User: This site poses an awkward mix. Target residues Trp116, Pro117, Val118 and Val129 want greasy or flat partners, while Lys113 and Arg114 carry positive charge right beside them, and the loop at Gly40 and Phe41 exposes backbone that wants hydrogen bonds. The target is a bacterial winged helix-turn-helix transcriptional regulator, and the binder is a 72-residue minibinder.
Target sequence: MADDCSLTLPCDSVVGVWIRLLRAQRCTLVSVERALKGAGFPPLEWYDVLLELERAGPLRPRDLQARLLLAQSNLSRLLDRMESAGAIQRNNCKDDARGQLVCVSTKGTAVRKRMWPVYANAIQQEIGVKLSPAQAERLADLLDRLSGCAPPHD
Starting binder sequence: GSSSRSERLRAYADRRGPAPIIEFLREVAEIYEETLEELREAENGSGAERRRLRRQLAAHAEIYAQYSALLQ

Predicted complex (target, then binder):
Amino acid sequence: MADDCSLTLPCDSVVGVWIRLLRAQRCTLVSVERALKGAGFPPLEWYDVLLELERAGPLRPRDLQARLLLAQSNLSRLLDRMESAGAIQRNNCKDDARGQLVCVSTKGTAVRKRMWPVYANAIQQEIGVKLSPAQAERLADLLDRLSGCAPPHD
Amino acid sequence: GSSSRSERLRAYADRRGPAPIIEFLREVAEIYEETLEELREAENGSGAERRRLRRQLAAHAEIYAQYSALLQ
């Protein structure tokens, strides 16, 4: 008696990983965004930008985009909104012949810090309470094997 | 719902012991204090900004209460 996995490509277990990856990402992201919005914070994409600028210092938008965890369909529009809110700056950054560096402001750093307790609690509720530490480490290792784009490290 | 989330968080705390919870509470308290100072400095800011900061402080306080209850 042969399993469908032994007779098909991709086998059911491989397809199952794909489907569950998409579902888990969607469900967890929805929960995190709901928690942030309910507490009066901007969306998670702001946290992503602010943290990367905090860690790396001033960046050109192209270089910032390469570092972001969340995919951006219109990074320029996001940055315009964040600048209008005072969370980032363009004209007080280090010199560049094109004048295109983005950096985090003092207000932006404060917003990122204030978001963390709500974001951290959401992660704990969606993942931390559901997996043992060993399971979380194993899952993270398995997901790293699937990721072609290692995040930037500082 | 809410009882299920509370039960899961309690189970987590029982497995891990108090140290990670105490460290998280300390971090939340520090951020809460910084946010209070920001609210004071926003005295001349817009009413919308002040209301937003108050809502954020309320969320921090709720989280603090939730996790501190796990130490009892």

Expert: One caution covers everything below: both the structures and the binding outcomes are computed from models of the complex, not measured. In the starting model, binder helix 2 lies along Arg114, Trp116 and Pro117, helix 3 reaches the Gly40 loop and Asn121, and helix 1 runs near Gln124 and Val129. That binder is the first parent sequence.

User: Start with E27F on helix 2 and Q56L on helix 3. Is the pair likely to strengthen binding?

Expert: No, it probably weakens it, and by a large margin. Glu27 hydrogen-bonds to the target's Trp116; Phe27 instead lies against Lys113, Trp116 and Pro117. Gln56 bonds to the backbone of Gly40 and to Arg114 while touching Phe41, and Leu56 keeps only Phe41. Leucine's side chain cannot hydrogen-bond, which may be part of the loss, but the two mutations are not separated here. The parent sequence stays.

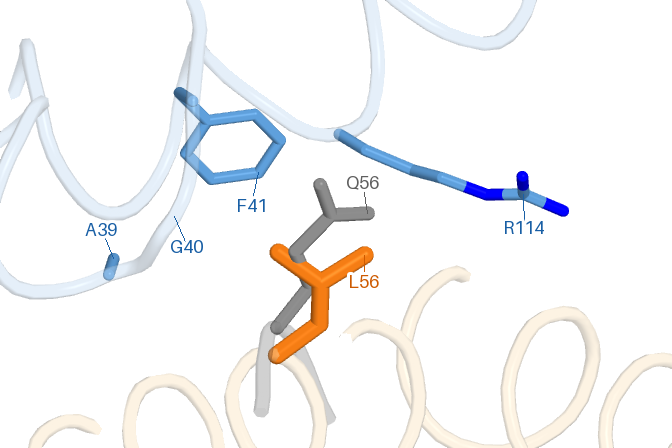
Q56L in close-up, with the old side chain in gray, the new one in orange and target residues Ala39, Gly40, Phe41 and Arg114 in blue. Here and below, any dashes link polar atoms that lie close in one sampled model; a bond that most other predictions lack is treated as absent in the text.

User: Next, E34S and E38D, both on helix 2. Explain what they do to the binding of the binder.

Expert: They are predicted to leave it essentially unchanged. Glu34 only grazes the target's Lys113, and Ser34 makes no steady contact in this model. Glu38 forms a salt bridge with the target's Arg114, and Asp38 forms it too. Aspartate is shorter but carries the same negative charge, which probably explains why the swap is tolerated. The parent sequence is still the starting one.

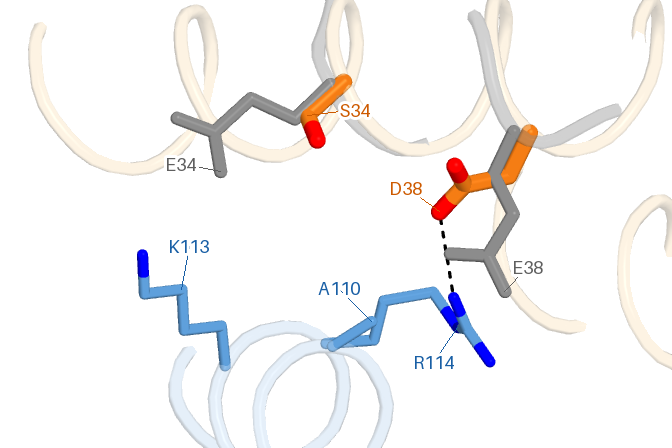
E34S and E38D in close-up, with target residues Ala110, Lys113 and Arg114.

User: Now E34S again, this time with its neighbor T35I. Tell me plainly whether this variant helps or harms the binder's predicted binding.

Expert: It helps, according to the prediction. Ser34 now hydrogen-bonds to the target's Arg114 through both its backbone and its side chain, where Glu34 only skimmed Lys113. Residue 35 rests on Arg114 before and after, though isoleucine offers a greasier surface than threonine. There are losses as well: Glu27's bond to Trp116 and Gln56's bond to Arg114 disappear, while His60 moves from Arg114 to Phe41. E34S brought no gain beside E38D, so T35I may matter, but no variant tests it alone. Both mutations carry forward into a new parent sequence.

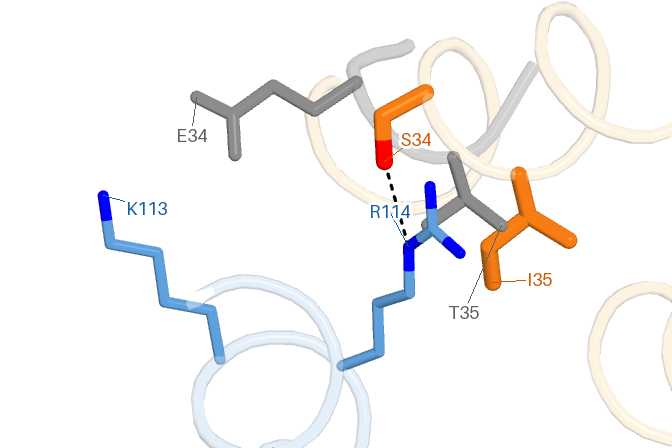
E34S and T35I in close-up, with target residues Lys113 and Arg114.

User: From that parent, take L9Y on helix 1 and R52G on helix 3. Does the pair cost us anything in predicted binding to the target?

Expert: No real cost; binding is predicted to hold. That is surprising from the contacts. Leu9 sits against the target's Val129, and Tyr9 finds nothing steady. Arg52 covers Gly40, while Gly52 just grazes Ala39. The whole modeled pose shifts, so Arg8 leaves Val129 and Tyr12 leaves Gln124 and Gly128. Only one new contact appears, a hydrogen bond from Gln66 to Asn121. The contacts don't explain why the prediction stays level. The parent sequence is kept.

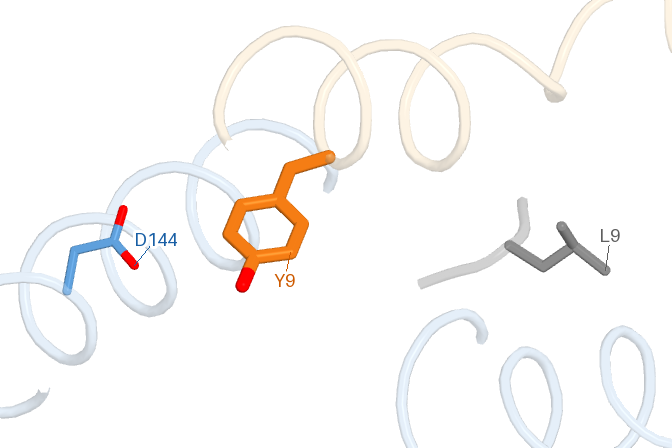
L9Y in close-up, with the old binder laid onto the new pose and target residue Asp144 drawn.

User: What about E27K with Q56L? Is the predicted binding of the binder to the target lower or higher after that?

Expert: Much lower. Glu27 merely skims the target's Trp116 in this parent, and Lys27 has no steady contact. Gln56 does more: its backbone bonds to that of Ala39, its side chain bonds to the backbone of Gly40, and it lies on Phe41. Leu56 retains Phe41 alone. Around it, Arg52 leaves Gly40, and Arg55 trades its bond to the Lys37 backbone for contact with Ala39. Losing glutamine's polar group probably hurts, but Q56L has again arrived with a change at position 27, so the blame stays shared. The parent sequence does not change.

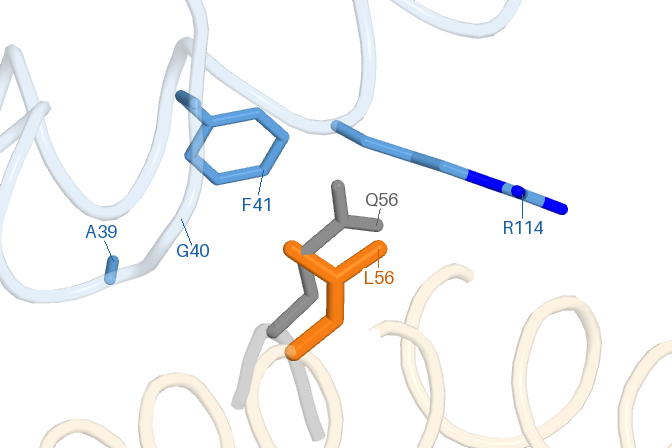
Q56L in close-up on the current parent, with target residues Ala39, Gly40, Phe41 and Arg114.

User: Then R16A on helix 1 and I31A on helix 2, both cutting a side chain down to alanine. Is predicted binding to the target worse or better with them?

Expert: Better. Arg16 does little beyond brushing the target's Pro133, and Ala16 touches nothing steadily. Ile31 rests on Arg114 and Pro117; Ala31 keeps only Pro117. Yet the neighbors gain: Glu27 regains its hydrogen bond to Trp116, and Ser34 and Glu38 both settle against Arg114. Tyr12 loses Gly128 and Ile63 loses Pro117. Perhaps the smaller alanine at 31 leaves Arg114 freer for those neighbors, though the pair is untested separately. Both mutations are carried forward, so the parent sequence now has S34, I35, A16 and A31.

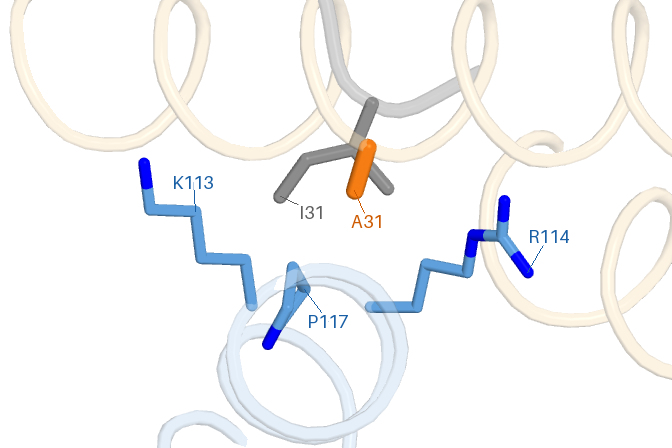
I31A in close-up, with target residues Lys113, Arg114 and Pro117.

User: On this parent, R5S on helix 1 comes with E38D. Is that variant likely to strengthen binding?

Expert: No, it is probably neutral. Arg5 lies along the target's Gln125, and Ser5 replaces that with a hydrogen bond to the same residue. Asp38 keeps the salt bridge to Arg114 but gives up the closer side-chain contact that Glu38 adds. Ser34 also comes away from Arg114, while Ala31 moves onto it. Keeping the negative charge opposite Arg114 is the likely reason so little changes, as with the earlier E38D variant. The parent sequence stands.

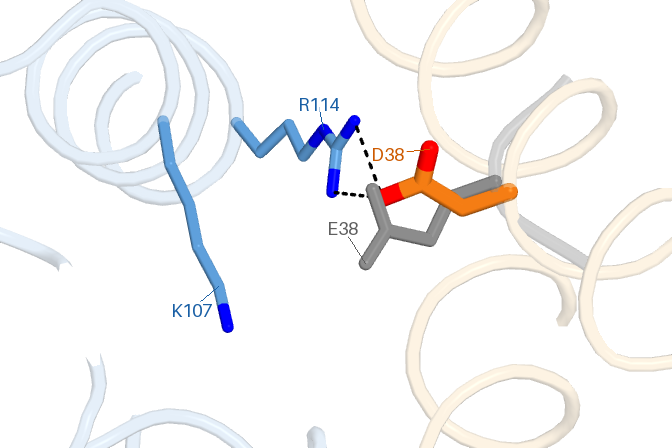
E38D in close-up, with target residues Lys107 and Arg114.

User: Explain what L9I on helix 1 and F24G on helix 2 do to the binding of the binder.

Expert: They are predicted to impair it badly. Phe24 covers the target's Pro117 and Ala120, and Gly24 has no side chain to reach either. Leu9 and Ile9 both make only glancing contacts near Gln125 and Val129. Tyr12 gains Val129 and Arg15 gains a bond to the Gly128 backbone, but Ser34 leaves Arg114 and Tyr67 no longer rests on Asn121. The lost aromatic surface is the likelier culprit, since L9I is a mild swap, but the pair doesn't prove it. The parent sequence remains.

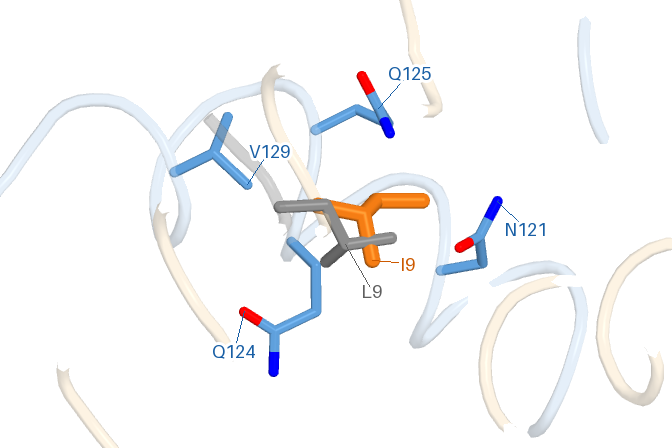
L9I in close-up, with target residues Asn121, Gln124, Gln125 and Val129.

User: Next, R8D on helix 1 and Q56I on helix 3. Tell me plainly whether they help or harm the binder's predicted binding.

Expert: They harm it. Asp8 still sits on the target's Val129, as Arg8 does. At 56, isoleucine keeps Phe41 but gives up the hydrogen bonds to Ala39 and Gly40. Arg52 picks up a bond to the Gly40 backbone, and Arg55 and His60 find new contacts on Ala39 and Arg114. Against that, Ala31 leaves Pro117, Ser34 leaves Arg114 and Ala59 leaves Ala39. Another greasy side chain replacing Gln56 fits the earlier pattern, though R8D may contribute. The parent sequence is unchanged.

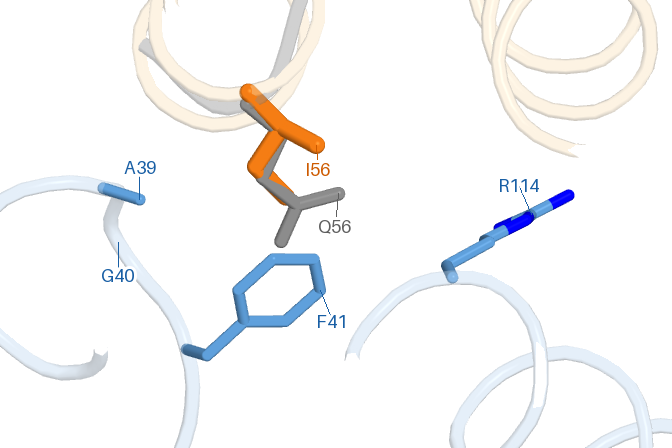
Q56I in close-up, with target residues Ala39, Gly40, Phe41 and Arg114.

User: Now two aromatic mutations, R5F on helix 1 and E38Y on helix 2. Does this variant cost us anything in predicted binding to the target?

Expert: Yes, a great deal of binding is predicted to be lost. The model no longer places the binder on the target with any confidence, so there are no new contacts to interpret. What is at stake is clear from the parent: Arg5 lies on Gln125, and Glu38 both touches Arg114 and forms a salt bridge with it. Tyrosine has no negative charge to offer Arg114, which may matter, but R5F changes at the same time. The parent sequence stays.

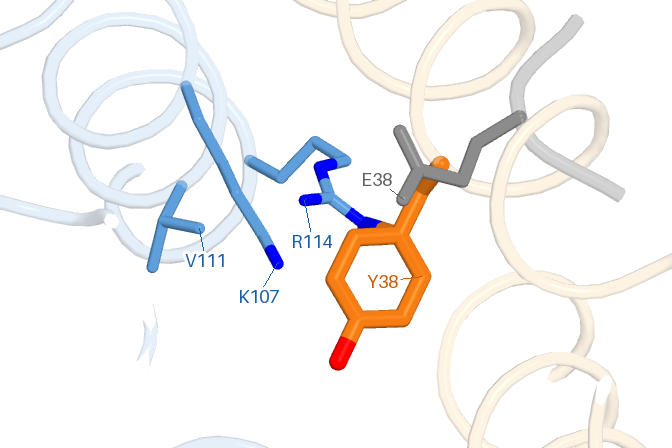
E38Y in close-up, with target residues Lys107, Val111 and Arg114.

User: Two more on helix 1: R5Y and R15L. Is the predicted binding lower or higher after them?

Expert: Neither; it is essentially the same. Tyr5 hydrogen-bonds to the target's Asn121 and lies over Gln125 and Val129, more than Arg5 manages with Gln125 alone. Arg15 lightly touches Gly128 and Pro133, and Leu15 only Pro133. Leu9 also settles on Gln124. The extra contacts don't show up as a predicted gain, and nothing in the model says why. The parent sequence is kept.

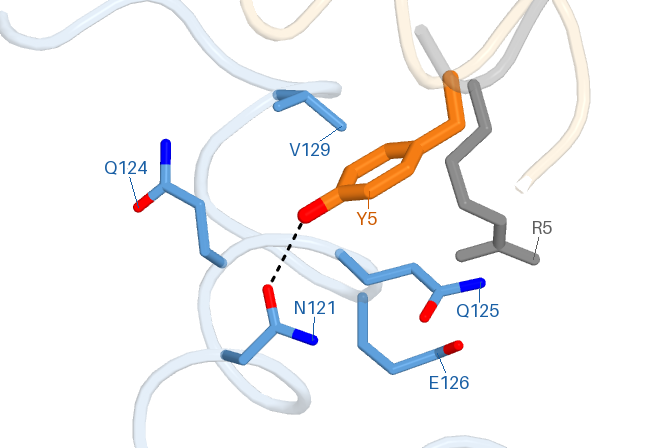
R5Y in close-up, with target residues Asn121, Gln124, Gln125, Glu126 and Val129.

User: Then R5H on helix 1 and S34Y on helix 2. Is predicted binding to the target worse or better with them?

Expert: Worse. His5 keeps Gln125 and adds a hydrogen bond to it. Tyr34 bonds to the target's Lys113 and spreads over Lys113 and Arg114, but Ser34's hydrogen bonds to Arg114 are gone. So are Glu38's salt bridge and contact with Arg114, although Gln56 gains a bond there. Tyrosine's bulk may be crowding Glu38 away from its partner. S34Y looks the more likely source of the loss, though not a proven one. The parent sequence holds.

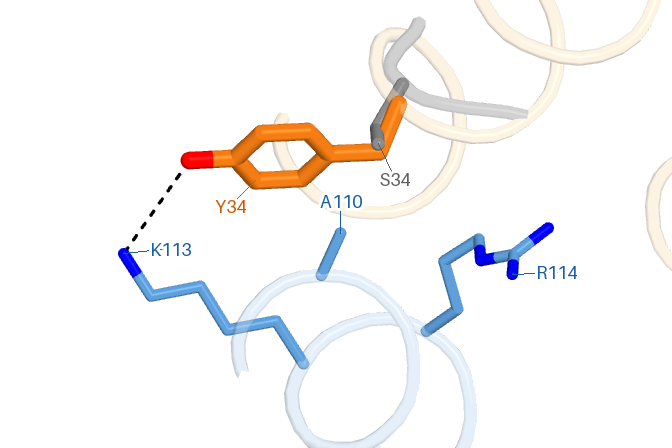
S34Y in close-up, with target residues Ala110, Lys113 and Arg114.

User: F24M on helix 2 and Q56H on helix 3 are both gentler swaps. Is the pair likely to strengthen binding?

Expert: No, it probably weakens it. Met24 still touches the target's Pro117 and Ala120. His56 still bonds to the Gly40 backbone and rests on Gly40 and Phe41, but the backbone bond between residue 56 and Ala39 is missing. Nearby, Glu27 swaps its hydrogen bond to Trp116 for plain contact, Ser34 leaves Arg114 for Ala31 to fill, and Arg52 leaves Gly40. Methionine lacks phenylalanine's flat ring, a possible factor, but the contacts don't show which mutation costs more. The parent sequence stays.

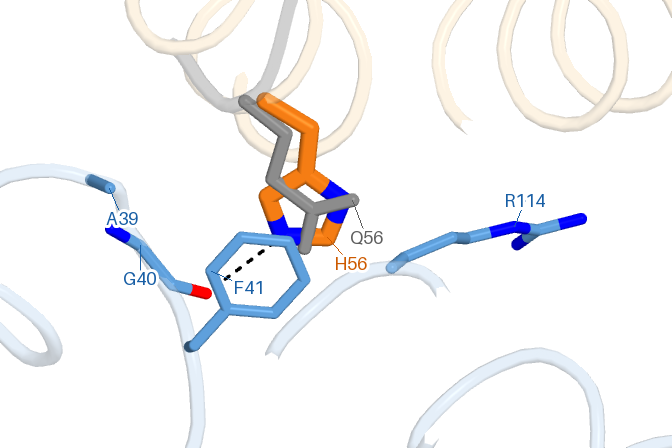
Q56H in close-up, with target residues Ala39, Gly40, Phe41 and Arg114.

User: Explain what F24L on helix 2 and H60F on helix 3 do to the binding of the binder.

Expert: They are predicted to impair it severely. Leu24 holds the target's Pro117 but loses Ala120. His60 touches Phe41 and Pro117 and bonds to the Arg114 backbone; Phe60 covers more, reaching Phe41, Arg114, Pro117 and Val118, but cannot make that hydrogen bond from its side chain. This may be why the added greasy contact doesn't pay. Ala31 also leaves Pro117, and Ser34 and Glu38 lose contact with Arg114. The two mutations share the blame, and the parent sequence remains.

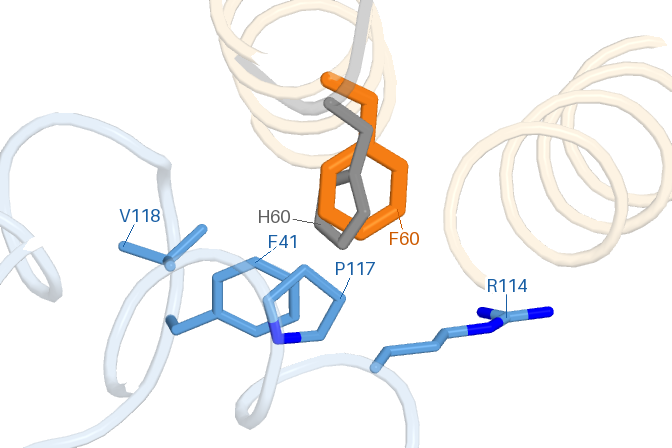
H60F in close-up, with target residues Phe41, Arg114, Pro117 and Val118.

User: On helix 3, Q56M and A59L together. Tell me plainly whether they help or harm the binder's predicted binding.

Expert: They harm it. Met56 still lies on the target's Gly40 and Phe41, but both hydrogen bonds, to Ala39 and to the Gly40 backbone, are gone. Leu59 keeps Ala39 and adds Val118. Elsewhere Leu9 reaches Gln124, Tyr12 reaches Pro133, and Glu30 forms a salt bridge with Lys113. Despite those additions the prediction falls, perhaps because methionine cannot replace glutamine's polar contacts. A59L could also contribute. The parent sequence is unchanged.

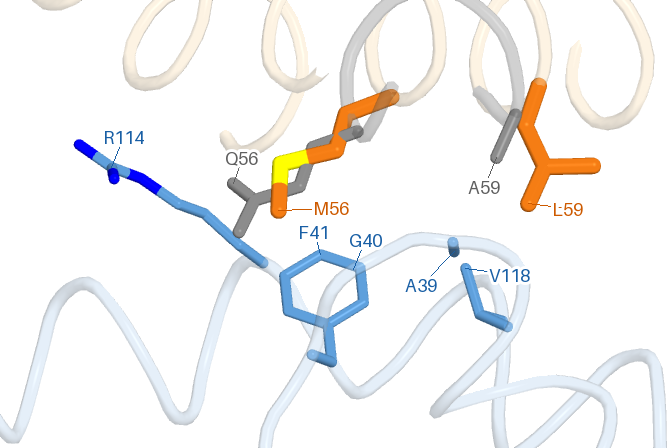
Q56M and A59L in close-up, with target residues Ala39, Gly40, Phe41, Arg114 and Val118.

User: R8P and L9A sit side by side on helix 1. Does this variant cost us anything in predicted binding to the target?

Expert: No cost; binding is predicted to hold. Arg8 lies against the target's Val129, while Pro8 only skims Trp116. Leu9's light touches on Gln124, Gln125 and Val129 vanish with Ala9. On helix 2, Ala31 shifts from Pro117 to Arg114 and Ser34 loses its contact there, while Ile63 on helix 3 gains Pro117. The helix 1 contacts were probably contributing little. With no gain, the parent sequence stays.

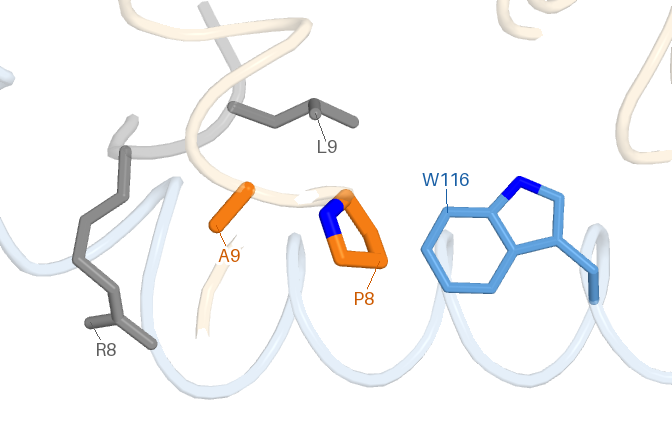
R8P and L9A in close-up, with the old binder laid onto the new pose and target residue Trp116 drawn.

User: Back to helix 2 with S34I and E38P. Is the predicted binding lower or higher after them?

Expert: Lower. Ile34 lies against the target's Ala110, Lys113 and Arg114, a broader contact than Ser34 makes, but without its hydrogen bonds to Arg114. Pro38 scarcely meets Arg114, and the salt bridge is gone. Gln56 gains a bond to Arg114. Proline has no charge to pair with the arginine, a likely part of the loss, though S34I changes alongside it. The parent sequence is kept.

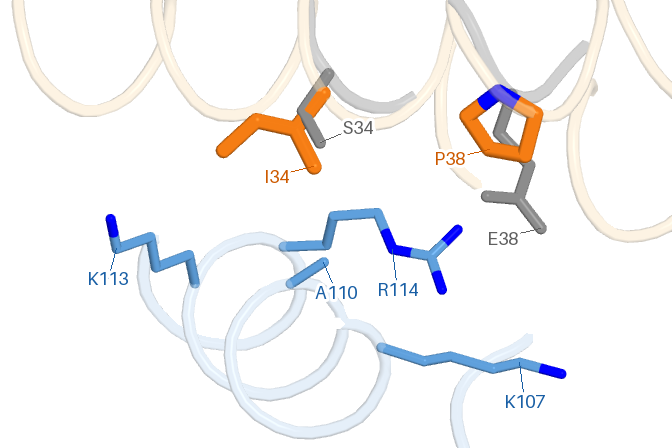
S34I and E38P in close-up, with target residues Lys107, Ala110, Lys113 and Arg114.

User: And F24Q with E38D, also on helix 2. Is predicted binding to the target worse or better with them?

Expert: Worse. Gln24 only skims the target's Pro117 and Ala120, which Phe24 covers firmly. Asp38 keeps both its salt bridge and its contact with Arg114, while Ser34 draws away from that arginine. E38D was predicted neutral in both earlier pairings, so suspicion falls on F24Q: a polar side chain probably suits this greasy patch poorly. The parent sequence stays.

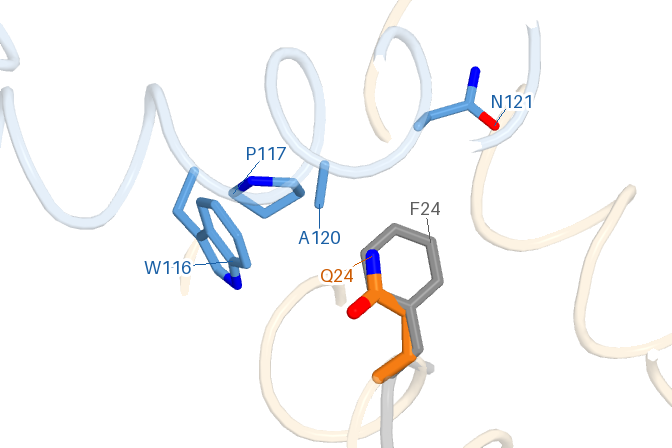
F24Q in close-up, with target residues Trp116, Pro117, Ala120 and Asn121.

User: So which sequence is the overall best?

Expert: The parent carrying R16A, I31A, E34S and T35I, which is predicted to bind better than the starting design.
Final binder sequence: GSSSRSERLRAYADRAGPAPIIEFLREVAEAYESILEELREAENGSGAERRRLRRQLAAHAEIYAQYSALLQ

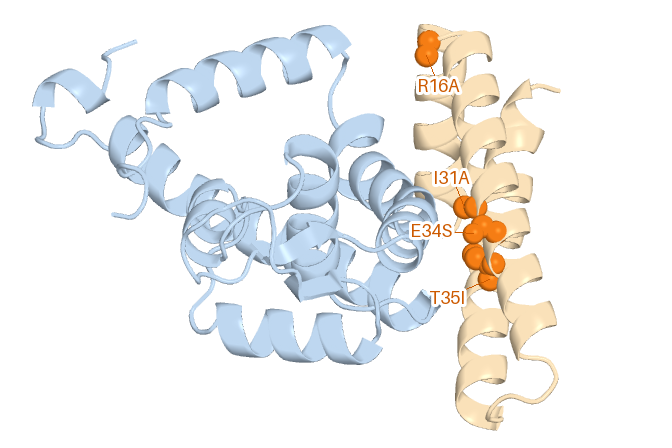
The whole final complex, with the target in pale blue, the binder in pale orange and the side chains that differ from the start as orange spheres.

User: What does this target want from a binder?

Expert: The predictions favor a binder that meets Arg114 with charge and small polar groups, and Pro117 with a flat aromatic. At 38, keep an acid: glutamate or aspartate holds the salt bridge, while the variants with tyrosine or proline fall. At 34, a small serine can hydrogen-bond to Arg114, and the variants with bulkier tyrosine or isoleucine do worse. Isoleucine at 35 and alanine at 31 belong to the improved pairs, though neither is proven alone.

At 24, keep phenylalanine over Pro117 and Ala120; every variant with glycine, methionine, leucine or glutamine there is predicted to lose. At 56, keep glutamine for the Gly40 loop. Leucine, isoleucine, methionine and even histidine all appear in losing variants, always with a partner mutation, so the pattern is consistent rather than isolated. Histidine at 60 and alanine at 59 are also worth keeping, on thinner evidence.

Helix 1 seems more forgiving: some changes at 5, 8, 9 and 15 pass without predicted cost, as does glycine at 52 on helix 3. The main thing to avoid is trading a hydrogen bond or salt bridge for greasy bulk, because here added contact often fails to repay the lost polar partner.